User: The target is a bacterial NADP-dependent oxidoreductase domain-containing protein: MHYRTLGRTGLRISEIGYGAWGIGNSGWQGAKDEESARALNRAIDLGLNFIDTALGYGDGHSERLVGKLLRERSETIHVATKIPPKNRIWPARPGTPVEDGFPADHVIALTETSLRNLGVETIDVQQFHVWSDEWVGRGDLLAAVERLKRDGKIRIFGVSINDYEPHNALKLI

The starting binder is: MSDDPSFSILSGNIRSPDGRRLLVIRVVPLGPVVRVTEKIYRRRGDRLTVVSTDRDFASWDDALEYAFARVDEF

Backbone model:
Amino acid sequence: MHYRTLGRTGLRISEIGYGAWGIGNSGWQGAKDEESARALNRAIDLGLNFIDTALGYGDGHSERLVGKLLRERSETIHVATKIPPKNRIWPARPGTPVEDGFPADHVIALTETSLRNLGVETIDVQQFHVWSDEWVGRGDLLAAVERLKRDGKIRIFGVSINDYEPHNALKLI
Amino acid sequence: MSDDPSFSILSGNIRSPDGRRLLVIRVVPLGPVVRVTEKIYRRRGDRLTVVSTDRDFASWDDALEYAFARVDEF
């Protein structure tokens, strides 16, 4: 397995990552969860060290399954997750106040929920599940993010684009 | 990543050592099989070309071993 630095974060991540969005959305959670966990464990055996989940996947079930796996493994595994918008609108709509999507108390409270689901003291990458460029520098959002960083609850904060998205990789050739 | 709940995916985007090719690889469960999808992009001047291949496996173990070997060889 080859590794690379995730953007400007200093994180060394595997060239193959795992997206956990399929976990927790099945009526066959037991059997499908066992298959997903076995596949993810095998990928980690092969050198995978980056898992991207979200609080919105199965109402925290994906995060809880990932959290169980992290407790069972001794390797350094980086985890990214996402805060769902409070108004539950995907994608973000033009003209929506930031307080409808990501009020500061929501950002803090749901980050705390994700920490509990994952069973970690620090989330490596916290993200918003949706974003509007109109929200840059608005509301108490930056203060909430800085508080979470200062308290050691998140390491990096970013939007939902990562090194595993094909269109971003095409820009590099 | 996609928000489609029907997909649990391993994915990777690997540049060739000379920086001129890109392997986009995905490992996706599709009912009874696990599919490894490869797209190899190449830039030639102003043109970007792509060759796509799919390969189906009966198990995650076989699909993952194949996919990780492809990444290491690229």

Where do they meet?

Reply: The binder's first strand pairs with target Gly17 and Gly19. Its helix lies along target Ala39, Arg42 and Ala43, and its sheet covers target Pro166 to Ile173. All structures, and all verdicts on binding, are computed rather than measured. Each trial modifies the template, the best design so far.

User: Binder Trp60 hydrogen-bonds to target Glu35 and rests against Ala39. What is the effect of W60L?

Reply: Predicted binding suffers badly. Leucine keeps only target Ala39, and the binder shifts, losing contacts with target Tyr18 and Trp21. The large indole probably helps seat the helix.

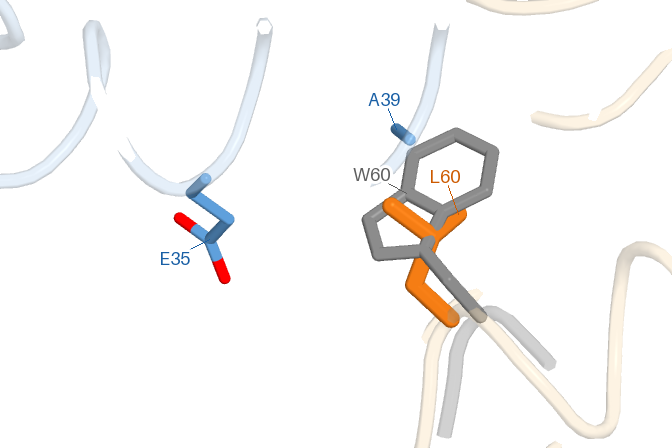
W60L beside target Glu35 and Ala39, with the old side chain gray, the new one orange and target residues blue. Dashes in these pictures mark polar contacts in a single prediction; the description keeps to bonds found in a majority of the models.

User: Binder Leu22 touches target Ala169, Leu170 and Ile173, while binder Val71 touches target Ile16. Would L22V with V71R mature affinity?

Reply: No, modelled affinity erodes. Valine loses target Leu170, and arginine trades Ile16 for His2 and a salt bridge with Glu15. Lost hydrophobic contact may outweigh that bridge, but either substitution could be responsible.

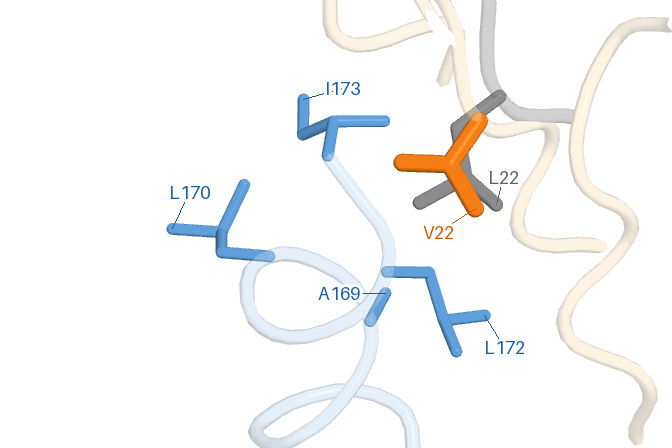
L22V with target Ala169, Leu170, Leu172 and Ile173.

User: Claim: V71E alone, replacing that valine against target Ile16, binds about as well as the template. True or false?

Reply: False; it is predicted to bind better and becomes the template. Glutamate retains target Ile16, reaches Met1 and Glu15, and hydrogen-bonds to both the backbone and side chain of His2. Those bonds plausibly outweigh having another acid nearby.

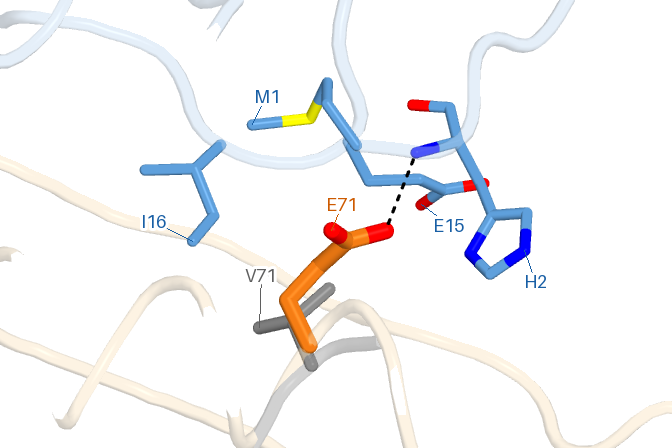
V71E with target Met1, His2, Glu15 and Ile16.

User: Binder Asp72 hydrogen-bonds to the backbone of target Met1. Does binding get worse or better with D72S?

Reply: Most likely neither, by prediction, so Asp72 stays. Serine makes the same bond, suggesting that the charge is dispensable.

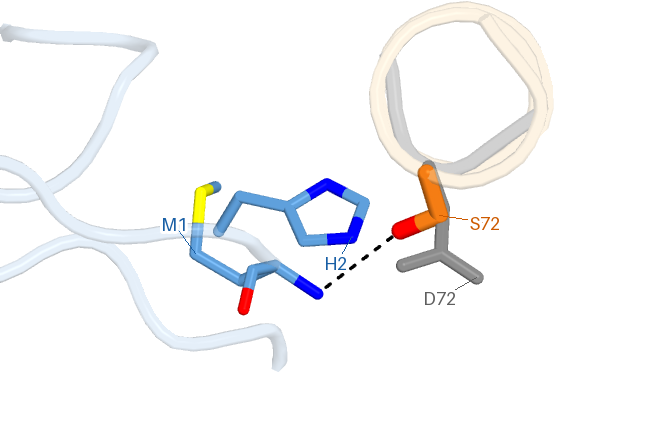
D72S near target Met1 and His2.

User: Binder Leu10 sits against target Ile16 and Tyr18, and binder Ala67 grazes target Ile16. How does L10V with A67K affect recognition?

Reply: Predicted recognition suffers greatly, and the binder cannot be placed reliably. Valine may fall short of this hydrophobic patch, or lysine may bring unwelcome charge to it.

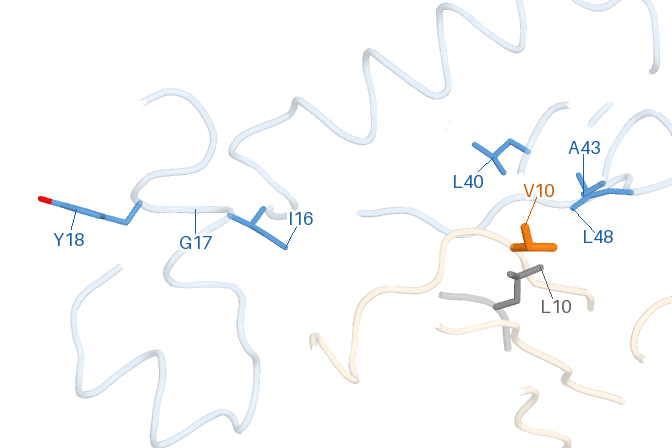
L10V with target residues including Ile16, Tyr18 and Leu48.

User: Binder Phe68 nestles among target Met1, Ile16, Ala43, Leu46 and Leu48. Characterise F68N combined with A67N, at the alanine skimming target Ile16.

Reply: Very unfavourable in the prediction, with no trustworthy binding arrangement. A small amide seems a poor replacement for a ring in a greasy pocket, though Asn67 may share the blame.

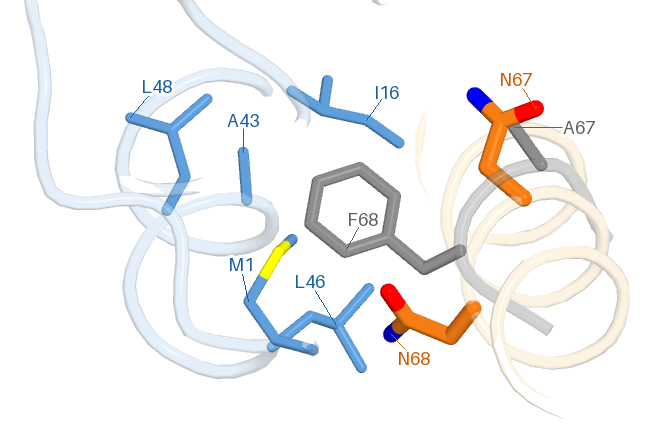
F68N and A67N laid onto the earlier design's pose, with target Met1, Ile16, Ala43, Leu46 and Leu48.

User: Binder Ser8 has no stable contact in the template. Binder Asn13 hydrogen-bonds to the backbone of target Asp163, Tyr164 and Glu165, and through its own backbone to target Arg4. Is S8Y with N13D affinity-maturing?

Reply: No, expected affinity drops sharply, and the docking becomes uncertain. Aspartate lacks asparagine's side-chain hydrogen-bond donor and brings negative charge to an acidic loop. That could explain it, but the tyrosine's part is unknown.

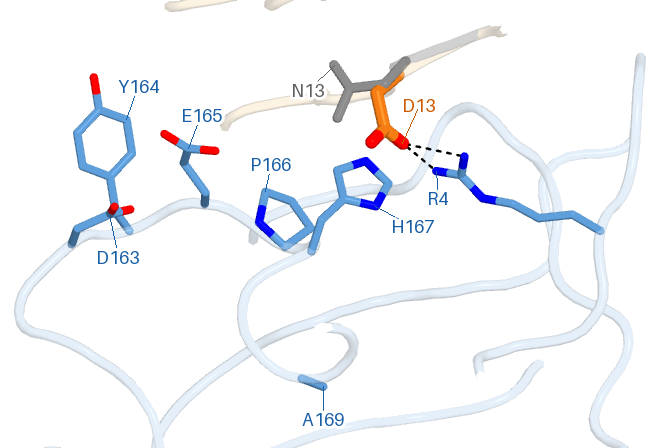
N13D with target Arg4 and the Asp163 to His167 stretch.

User: Binder Phe7 leans on target Trp21, while binder Gly19 brushes target Leu172 and Ile173. Claim: F7L with G19V leaves binding about equal.

Reply: False; predicted binding is far worse, with no dependable placement. Losing the aromatic contact could matter, as could stiffening a glycine loop.

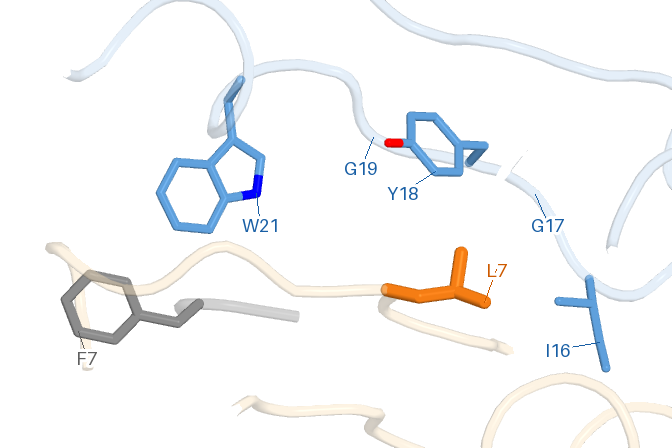
F7L laid onto the earlier design's pose, near target Tyr18, Gly19 and Trp21.

User: Binder Asp61 makes only glancing contact with target Arg42. Is D61N worse or better?

Reply: Worse, according to the prediction. Asparagine's contact is just as marginal, so contacts don't explain it; weaker electrostatic attraction to the arginine might.

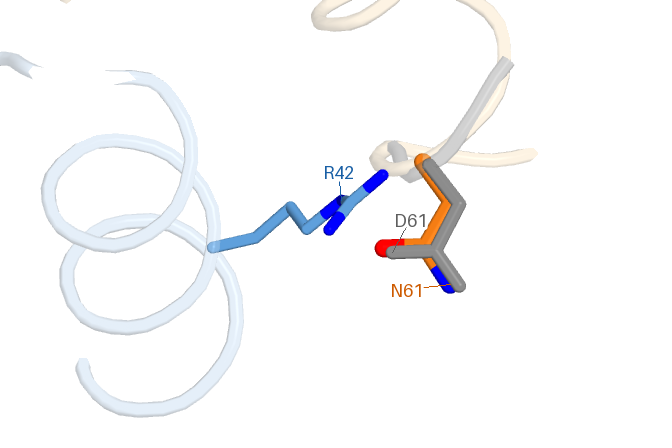
D61N beside target Arg42.

User: What does N13G alone do to recognition, given binder Asn13's bonds to the target's Asp163 to Glu165 backbone?

Reply: Modelled recognition deteriorates severely, and no convincing complex emerges. Glycine has no side chain to make those bonds and may also loosen the strand.

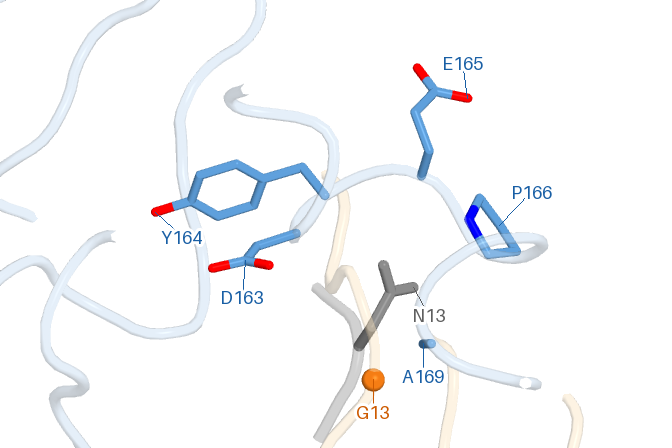
N13G with target Asp163, Tyr164, Glu165, Pro166 and Ala169.

User: Characterise N13Y, which puts a ring in place of that loop-bonding amide.

Reply: Strongly unfavourable for predicted binding. Tyrosine keeps the backbone bond to target Arg4 and touches Asp163, Ala169 and Leu172, but the loop hydrogen bonds disappear. Bulk apparently cannot replace a well-placed amide.

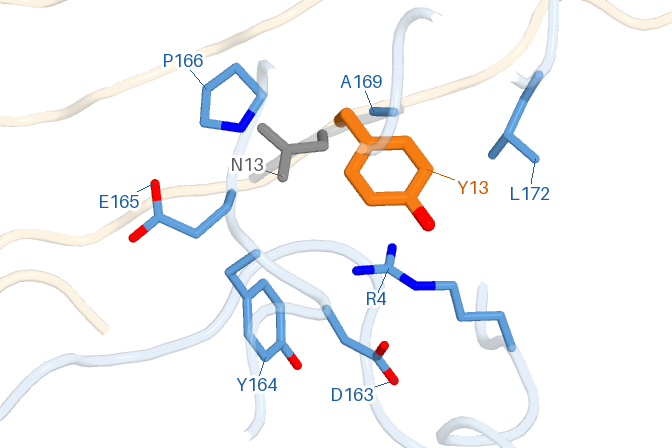
N13Y with target residues including Arg4, Asp163, Ala169 and Leu172.

User: Binder Arg26 only just reaches target Pro166. Would R26F mature affinity?

Reply: No, computed affinity falls steeply, and the binder's position is unresolved. So faint a contact doesn't account for the loss, though arginine's charge may suit the nearby acidic target loop.

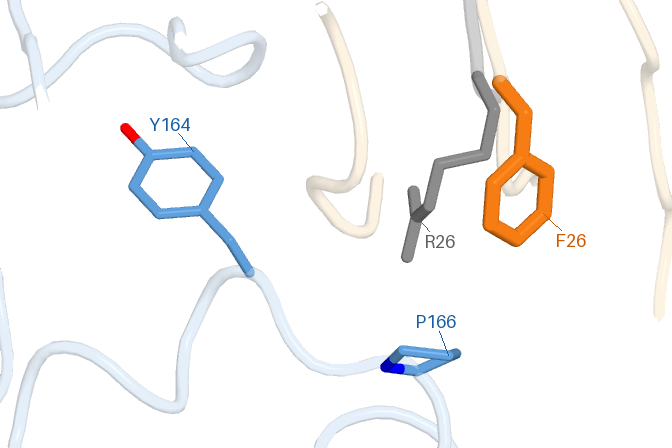
R26F laid onto the earlier design's pose, with target Tyr164 and Pro166.

User: Binder Ile25 contacts target Ile16, and binder Arg55 has no lasting target contact. Claim: I25L with R55E binds about as well as the template.

Reply: True, as predicted, and neither is adopted. Leucine still meets target Ile16 and glutamate stays out of the interface, which probably explains the tolerance.

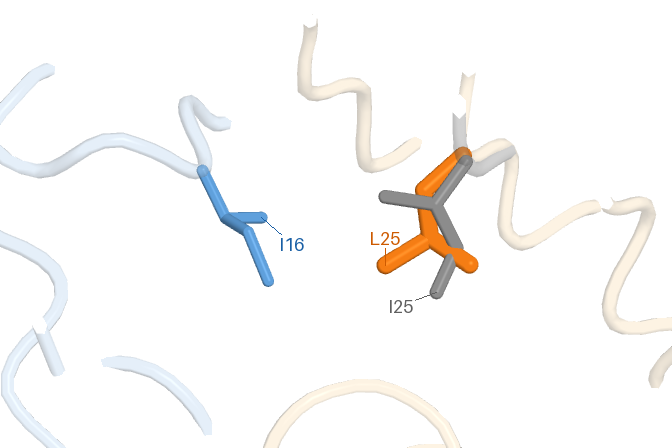
I25L beside target Ile16.

User: Does binding get worse or better with L10R and N13W, replacing the leucine on target Ile16 and Tyr18 and the asparagine bonded to the target loop?

Reply: Much worse, the prediction says, without a credible docked structure. Arginine puts charge on a hydrophobic patch, and tryptophan is unlikely to reproduce the amide's bonds. Either could suffice.

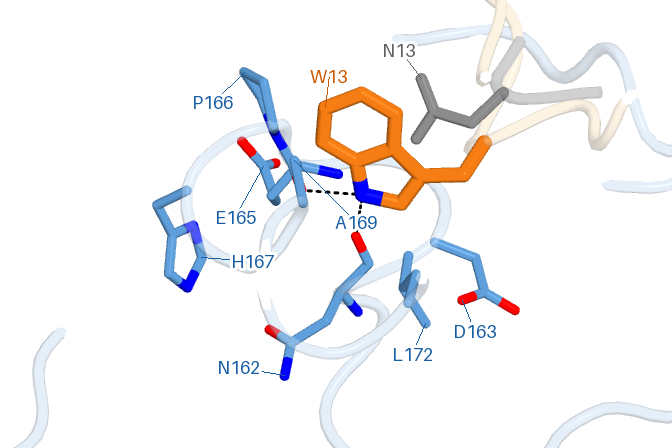
N13W with target residues including Asp163, Glu165, Ala169 and Leu172.

User: Binder Ser6 lightly touches target Trp21, and binder Leu64 lies against target Ala39 and Arg42. How does S6Y with L64F affect recognition?

Reply: Predicted recognition improves, making this the template. Tyrosine only skims target Trp21 and Tyr57, while phenylalanine gives up Arg42 and settles against Tyr18, Ala39 and Ala43. Binder Trp60 now reaches target Arg38 and Arg42, and binder Asp61 forms a salt bridge with that Arg42. Fuller packing beneath the helix is a plausible cause, but neither substitution is tested alone.

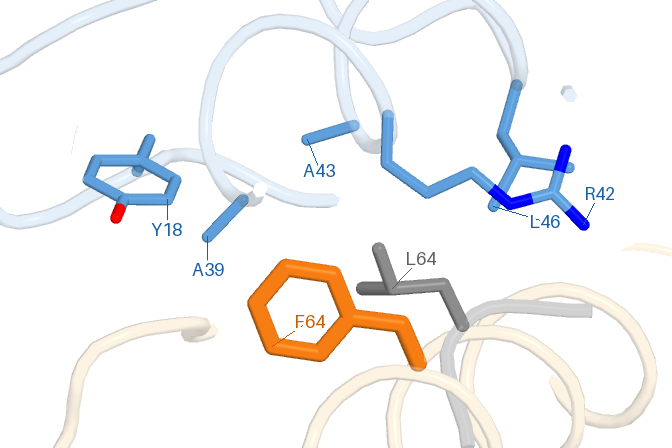
L64F with target Tyr18, Ala39, Arg42, Ala43 and Leu46.

User: Which design is best overall?

Reply: The one carrying S6Y, L64F and V71E, predicted to bind better than the start: MSDDPYFSILSGNIRSPDGRRLLVIRVVPLGPVVRVTEKIYRRRGDRLTVVSTDRDFASWDDAFEYAFAREDEF

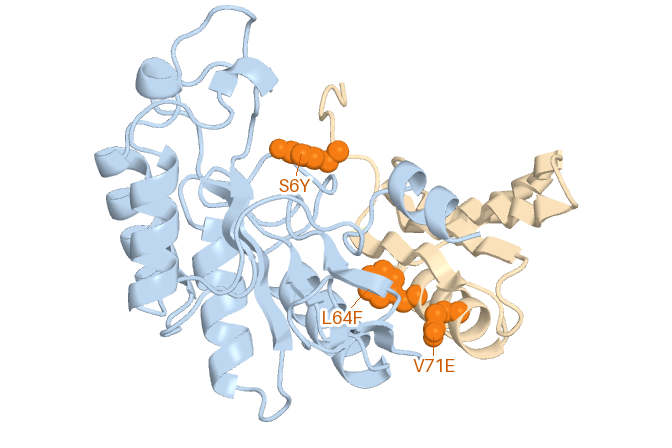
The whole final complex, with the target pale blue, the binder pale orange and side chains that differ from the start as orange spheres.

User: What does this target want from a binder?

Reply: The predictions favour a strand whose Ile9 and Ser11 pair with target Gly19 and Gly17, with binder Asn13 bonding to the target's acidic loop. Glycine or tyrosine there costs heavily, and so do the pairs containing aspartate or tryptophan.

On the helix, they favour a large aromatic at binder position 60, an acid at 61 facing target Arg42, and glutamate at 71 bonding to target His2. Position 72 accepts aspartate or serine. Paired trials also support, less directly, phenylalanine at 64 and 68 and leucine at 10 and 22 to cover the target's hydrophobic patches.

They argue against shrinking those side chains or adding polar groups near the hydrophobic cluster at binder positions 10, 67 and 68. Binder Arg26 is best kept too: it hydrogen-bonds to the backbone of target Tyr164 in the final model, and phenylalanine there is predicted to bind far worse.